# Minibinder variants against the molybdopterin synthase sulfur carrier subunit

Target, an archaeal molybdopterin synthase sulfur carrier subunit: MNILIKYFAHYREKTGKKEEYVEGDFKTVGELVAYLEENYKIGTESLMIAVNRRVVTEEKHLSQGDEVAIFPPVSGG

Starting binder: MSPDARRAQARLVNLADDAAYFRGILRNPGMEKSAAELEKIREAALRFRQEFDATWRSVPPGEISGRMRAARAKFYRIFNLIMRDLAEFAAQ

Predicted complex (target, then binder):
Amino acid sequence: MNILIKYFAHYREKTGKKEEYVEGDFKTVGELVAYLEENYKIGTESLMIAVNRRVVTEEKHLSQGDEVAIFPPVSGG
Amino acid sequence: MSPDARRAQARLVNLADDAAYFRGILRNPGMEKSAAELEKIREAALRFRQEFDATWRSVPPGEISGRMRAARAKFYRIFNLIMRDLAEFAAQ
Repeated sequence: MNILIKYFAHYREKTGKKEEYVEGDFKTVGELVAYLEENYKIGTESLMIAVNRRVVTEEKHLSQGDEVAIFPPVSGG
Repeated sequence: MSPDARRAQARLVNLADDAAYFRGILRNPGMEKSAAELEKIREAALRFRQEFDATWRSVPPGEISGRMRAARAKFYRIFNLIMRDLAEFAAQ
């Protein structure tokens, strides 16, 4: 499936991208996040994630063409 | 302008756009408005402000462009709306 990922704040600087299309078989947000951690080593603890502009958890299922926004961690603990 | 100022300008413009996108999420009818969720949103908004202010302060006054000033006006207009929205939701 093809997912549009949008990077916010310092994630934009860490990845060098405002957004990108990623192709892969991601069943859930958690699988996508694991992929991003492996490819960018951005640190994923306490991420705030939205799918199609709705805040979600890592258990949320992904569909073809979903927009995933990744925001900096909201609290360290 | 210097390369550093050009990078700061891009960062300021992007942070103002980030605030607009973030407010859109907050205004989504399906957004959970529990006290815990609202606090997460508040902390995220304050982090956007912290990054914006740090970037702004990094630019020498003589290198501040009109586009930087427009980004600042946009960012703080939206930031203030976010804080107003959060106060309204907490009062409900």

All structures and binding effects described here were predicted by computation, not measured in a laboratory.

## The target's strands and the loop around Val74

In step 1, with Tyr21→Lys/Glu51→Ser in place, predicted binding fell far below that of the starting binder. Tyr21, on binder helix 1, had lain against target Lys6, Phe8, Arg53, Glu67, Ala69 and Phe71 and hydrogen-bonded to Glu67, whereas Glu51 on helix 2 had only grazed the target. The variant could not be placed reliably. Losing the aromatic ring was the likelier cause, though the mutations were not separated.

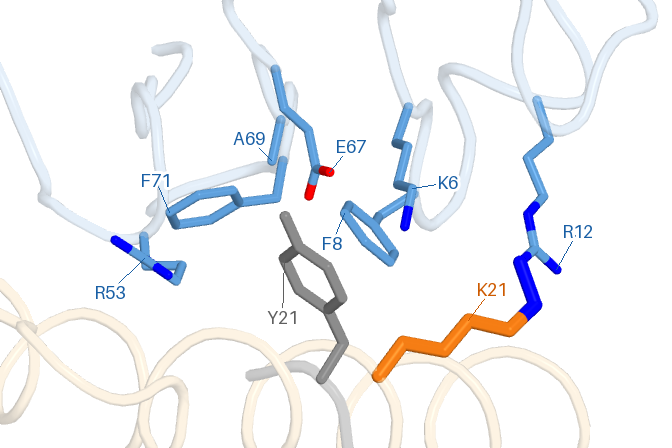
Tyr21→Lys near target Phe8, Glu67 and Phe71, with the old side chain in gray, the new one in orange and target residues in blue. Each close-up shows one of several predicted models, with close polar atoms joined by dashes; the text goes by what most predictions agree on, which may be fewer bonds.

In step 2, modelled binding for the Arg47→Gly variant was much stronger than for the starting binder. Arg47, on helix 2, had touched target Val74 and hydrogen-bonded to the backbone of Pro73; glycine hardly reached either. However, binder Glu43 gained a backbone-to-backbone hydrogen bond with Val74, and binder Met31 and Ile41 met target Val55. Removing a bulky side chain probably let the helix settle against the target. This variant became the current lead.

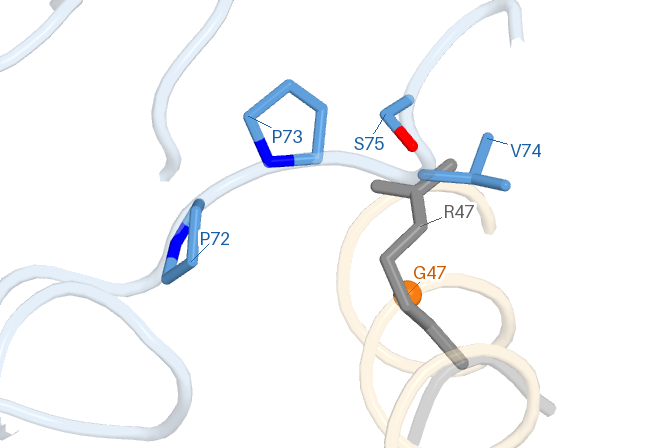
Arg47→Gly beside target Pro72, Pro73, Val74 and Ser75.

Step 3 introduced Phe22→Arg/Ala44→Met, and the predicted outcome was a steep decline in binding. Binder Phe22 had rested against target Met48 and Phe71, and Ala44 against Met48. No dependable arrangement of the complex emerged. A charge on this hydrophobic patch, crowding by the larger methionine, or both could have been responsible.

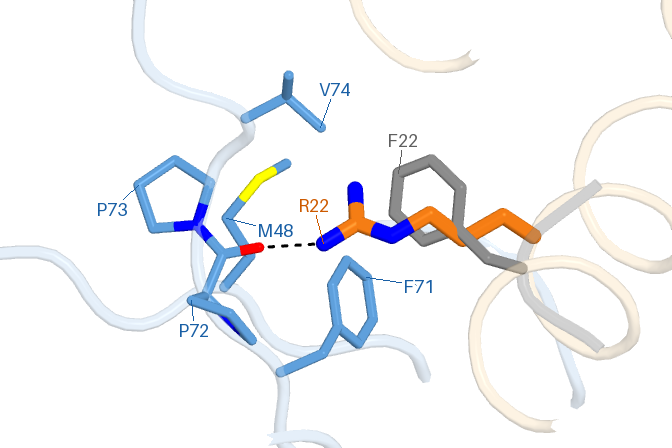
Phe22→Arg near target Met48, Phe71 and Pro73.

In step 4, the computed effect of Glu37→Asn/Phe48→Leu on binding was favorable. On binder helix 2, Asn37 kept the glutamate's contact with target Val55. Phe48 had met target Ala9 and Phe71, while the smaller leucine only brushed Ala9. Elsewhere, binder Met31 reached target Arg54, and binder Glu51 no longer sat close to target Glu13. Reduced repulsion between those acids may have helped, but neither mutation could be credited alone. Both were carried forward.

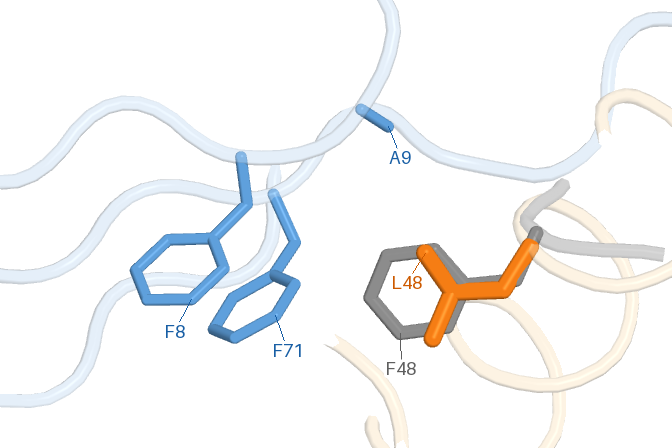
Phe48→Leu beside target Phe8, Ala9 and Phe71.

## The flanks at target Arg12, Arg54 and Val55

The Val13→Glu/Asn14→Ser variant of step 5 was predicted to bind about as well as the current lead. Binder position 13 had no lasting target contact with either side chain. Asn14 had leaned on target Arg12 and hydrogen-bonded to Lys18, while serine kept only a faint touch on Arg12, suggesting that those interactions contributed little. Neither mutation was kept.

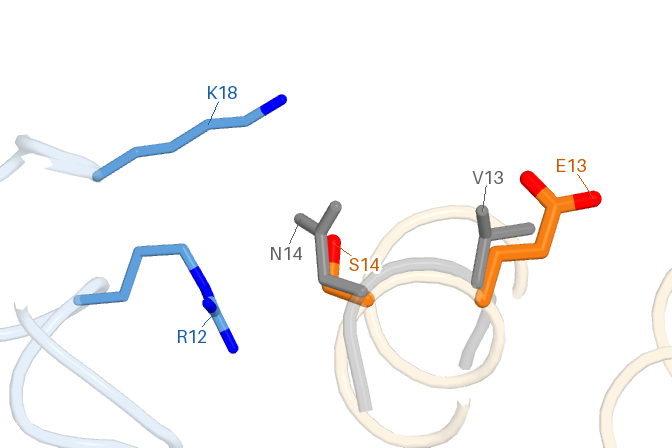
Val13→Glu/Asn14→Ser with target Arg12 and Lys18.

With Ile41→Leu/Glu43→Arg in place in step 6, predicted binding rose. Binder Leu41 met target Met48 and Val55 as isoleucine had, and Arg43 preserved the backbone hydrogen bond to target Val74. The new contact lay further along helix 2, between binder Leu48 and target Phe71. A subtle improvement in the helix's fit was plausible, since contacts at the mutated positions did not explain the gain. This variant became the current lead.

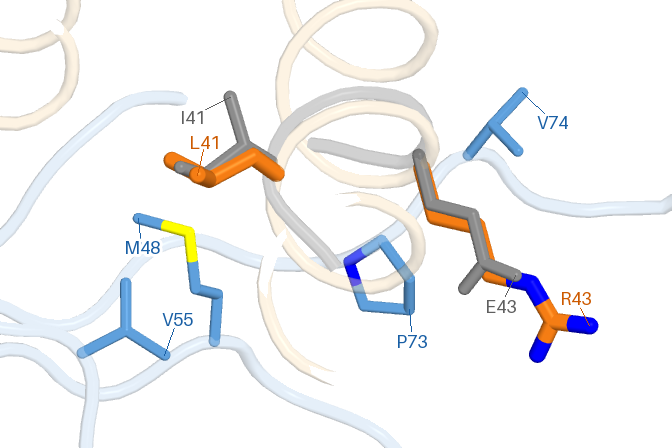
Ile41→Leu/Glu43→Arg with target Met48, Val55, Pro73 and Val74.

In step 7, computed binding strength for Asn28→Val/Gly30→Asn seemed level with the current lead. In this binder loop, Val28 traded a hydrogen bond to the backbone of target Arg53 for packing against Arg53 and Arg54. Position 30 lost its backbone hydrogen bond to Arg54, but binder Pro29 formed one instead. Binder Met31 and Asn37 also lost their contacts in this region. Gains and losses apparently balanced, and the pair was not retained.

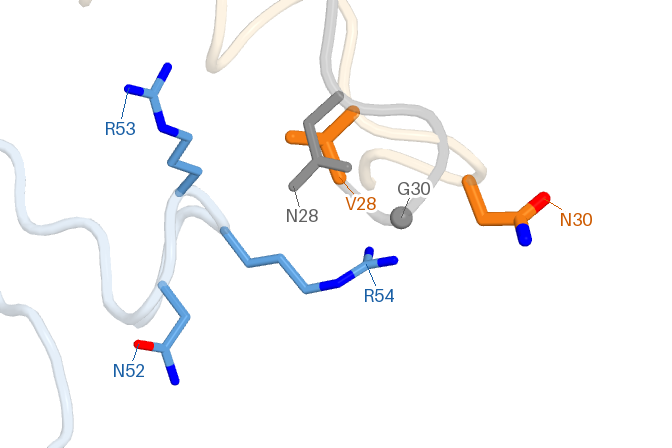
Asn28→Val/Gly30→Asn beside target Asn52, Arg53 and Arg54.

Step 8 brought in Leu41→Ala/Arg43→Ile, with essentially no change in expected binding. Binder Ala41 lost target Val55 and scarcely reached Met48, while Ile43 kept the backbone bond to target Val74 and added contact with Pro73. That addition may have offset the smaller alanine, or bulk at position 41 may have mattered little. The current lead stayed in place.

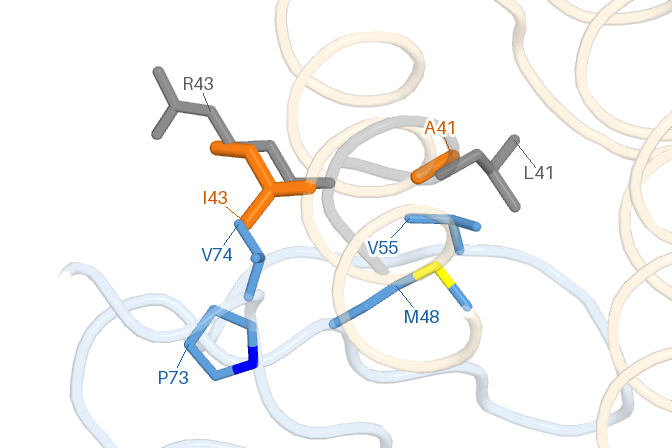
Leu41→Ala/Arg43→Ile with target Met48, Val55, Pro73 and Val74.

## The target surface under binder helix 1

In step 9, the predicted effect of Asp18→Glu/Tyr21→Thr on binding was strongly unfavorable. Binder Asp18 had touched target Phe8, hydrogen-bonded to the backbone of Ala9 and formed a salt bridge with Arg12. The variant had no trustworthy bound position. Glutamate kept the charge but may have been too long for that geometry, and threonine probably could not cover the surface that tyrosine had. Either could have caused the loss.

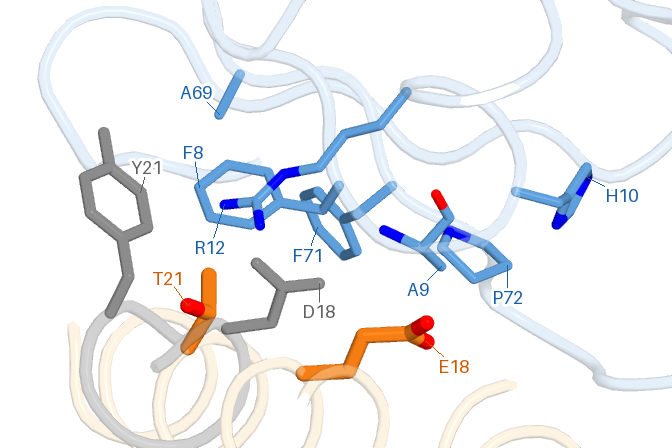
Asp18→Glu/Tyr21→Thr near target Phe8, Ala9, Arg12 and Phe71.

The Asn14→Gly/Leu48→Ser variant of step 10 was expected to bind less well than the current lead. Binder Gly14 lost the hydrogen bond to target Lys18 and most contact with Arg12, and Ser48 no longer reached target Phe71. Since serine had been tolerated at position 14, likelier explanations were the missing hydrophobic contact at position 48 or glycine's tendency to loosen a helix.

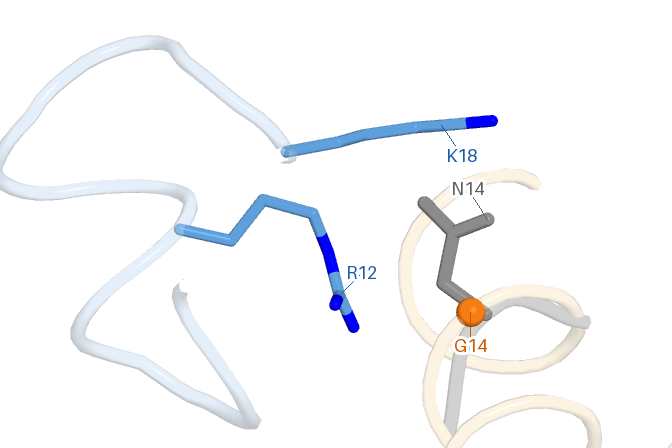
Asn14→Gly beside target Arg12 and Lys18.

With Tyr21→Asn/Lys40→Tyr in place in step 11, modelled binding dropped sharply. Binder Lys40 had only skimmed target Met48, Val55, Val56 and Thr57, in contrast to the broad footprint of Tyr21, and the new complex could not be modelled with confidence. A clash from Tyr40 remained possible, but every replacement of Tyr21 had now accompanied a large predicted loss, pointing to that ring as an anchor.

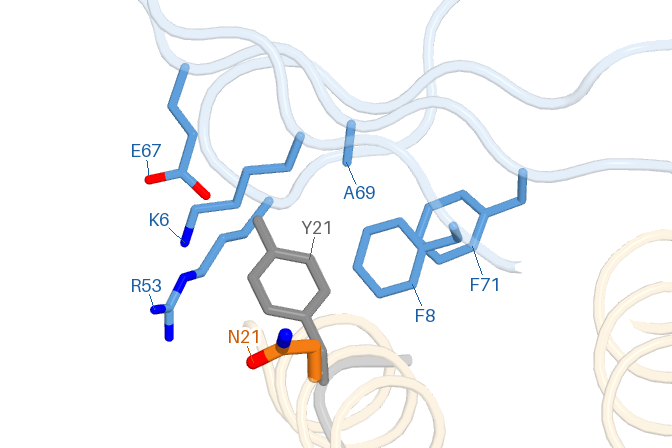
Tyr21→Asn near target Lys6, Phe8, Glu67 and Phe71.

In step 12, predicted binding strength for Phe22→Trp/Arg43→Trp was far lower than for the current lead. Binder Trp22 still met target Met48 and Phe71. Trp43 touched target Val74 but lacked the backbone hydrogen bond, while binder Leu46 and Gln50 lost contact with Val74, and Gln50 lost a hydrogen bond to target Ser75. One or both large rings may have pushed helix 2 away from this target loop.

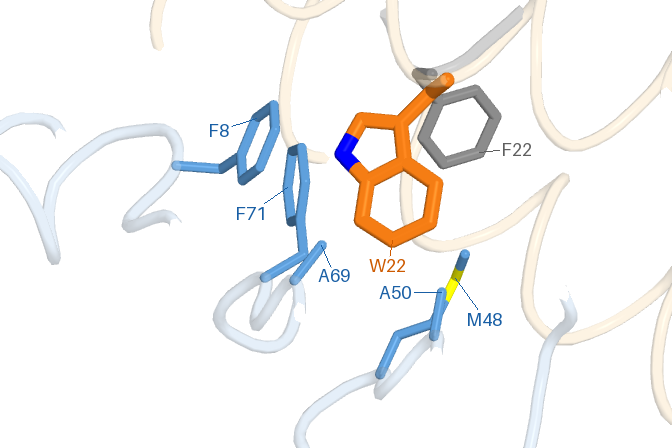
Phe22→Trp near target Met48, Ala50 and Phe71.

## The rim at target Arg54, Lys18 and His10

Step 13 applied Gly30→Ala/Arg77→Glu, and computed binding was about unchanged. Binder Ala30 replaced a backbone hydrogen bond to target Arg54 with a packing contact, apparently an even exchange. Position 77, on binder helix 3, made no persistent contact before or after. The mutations were set aside.

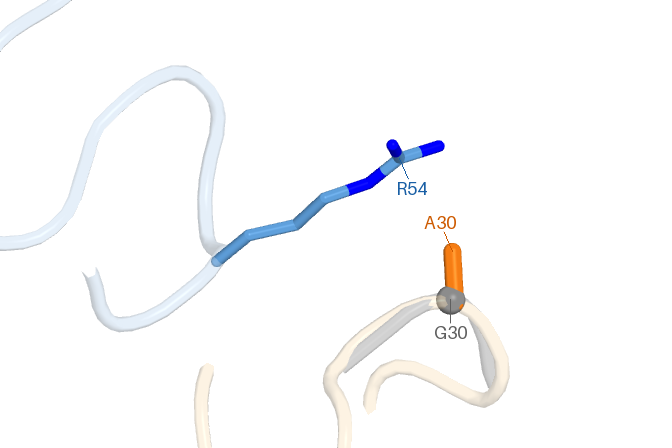
Gly30→Ala beside target Arg54.

In step 14, the modelled effect of Asn14→Asp on binding was neutral. The binder's new aspartate stayed against target Arg12 and formed salt bridges with both Arg12 and Lys18, where asparagine had hydrogen-bonded to Lys18. Competition from water may have left these charge pairs with little net value. The current lead kept Asn14.

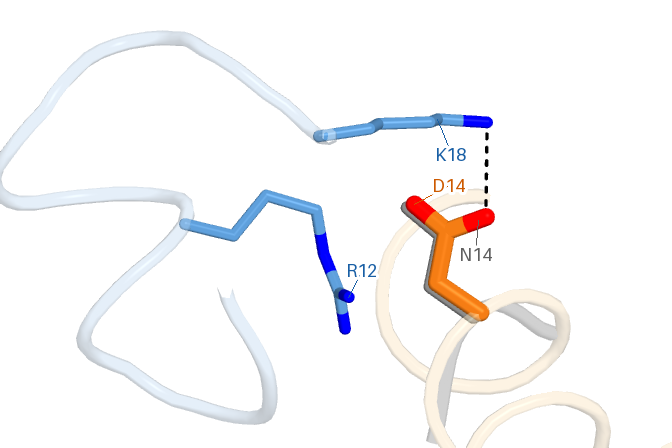
Asn14→Asp beside target Arg12 and Lys18.

The Ile25→Val/Glu51→Tyr variant of step 15 was predicted to bind on a par with the current lead. On binder helix 1, the shorter Val25 kept target Ala50 and Arg53 but lost Phe71, as did binder Leu48. Tyr51 gave up the hydrogen bonds that Glu51 by then made to target His10, while staying against Ala9 and His10 and reaching Glu13. The extra aromatic surface may have compensated for the losses. Neither mutation was adopted.

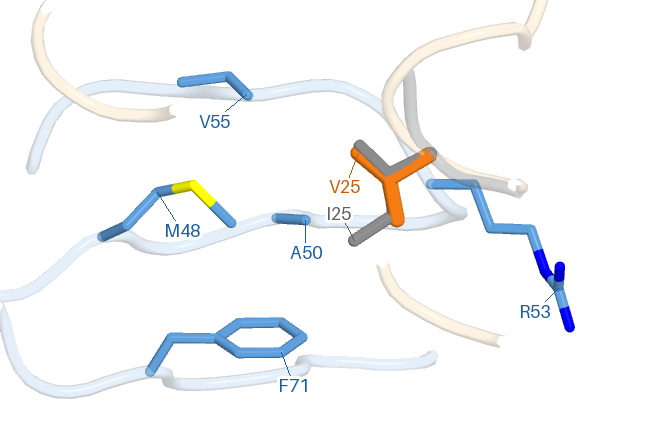
Ile25→Val near target Ala50, Arg53 and Phe71.

## The patches at target Met48 and Ala9

With Leu41→Asp in place in step 16, predicted binding fell. Leucine had nestled against target Met48 and Val55, which aspartate only grazed. Binder Tyr21 also lost contact with target Ala69 and Phe71, and binder Asn14 lost its bond to target Lys18. Because alanine had been tolerated here, albeit alongside another mutation, a charge beside nonpolar groups seemed a likelier cause than reduced contact alone.

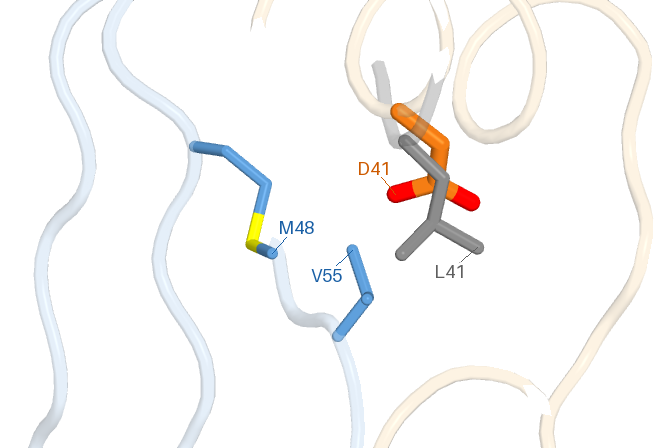
Leu41→Asp beside target Met48 and Val55.

Step 17 introduced Asp18→Val/Asn28→Asp, and the outcome was a large decline in expected binding. The variant had no well-defined position on the target. Valine's side chain could not reproduce the bonds from binder Asp18 to the target's Ala9 backbone and Arg12. Binder Asn28 had hydrogen-bonded to the backbone of target Arg53, but that bond had seemed dispensable in step 7. Position 18 was therefore the stronger suspect, although the new charge at 28 could have contributed.

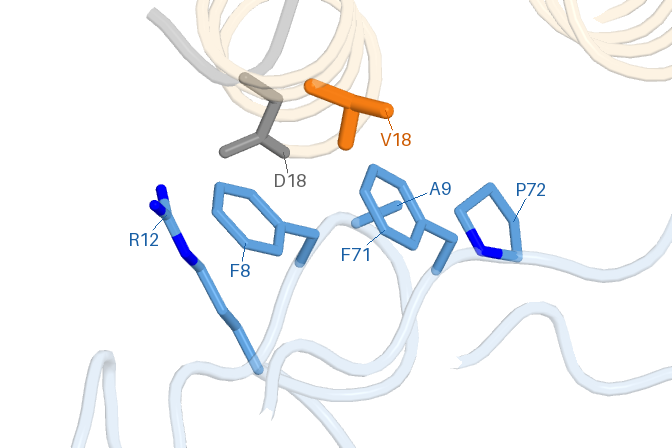
Asp18→Val near target Phe8, Ala9 and Arg12.

## The whole interface

The best design was the current lead from step 6, carrying Glu37→Asn/Ile41→Leu/Glu43→Arg/Arg47→Gly/Phe48→Leu. It was predicted to bind far better than the starting binder, and its interface was modelled with confidence.

Final binder: MSPDARRAQARLVNLADDAAYFRGILRNPGMEKSAANLEKLRRAALGLRQEFDATWRSVPPGEISGRMRAARAKFYRIFNLIMRDLAEFAAQ

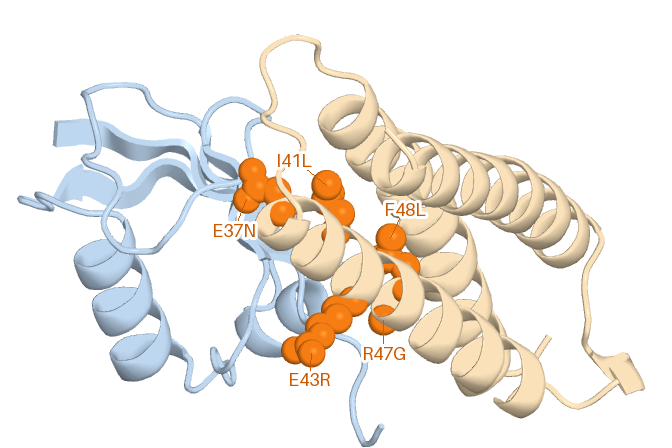
The final complex, with the target in pale blue, the binder in pale orange and side chains that differ from the start as orange spheres.

On binder helix 1, the predictions favored tyrosine at 21 across the target's strands, aspartate at 18 against target Ala9 and Arg12, and phenylalanine at 22 over target Met48 and Phe71. These appeared to carry the interface, though each was only replaced alongside another mutation.

On helix 2, they favored glycine over arginine at 47, the only gain traced to a single mutation, along with a backbone at 43 close enough to hydrogen-bond to target Val74. Nonpolar side chains suited 41 and 48. Binder position 14 and loop positions 28 and 30 allowed some variation, and added salt bridges at 14 brought no predicted benefit.

The predictions argued against replacing the helix 1 anchors, placing charges on the hydrophobic patch around target Met48, or adding bulk that could hold helix 2 away from the target's Val74 loop.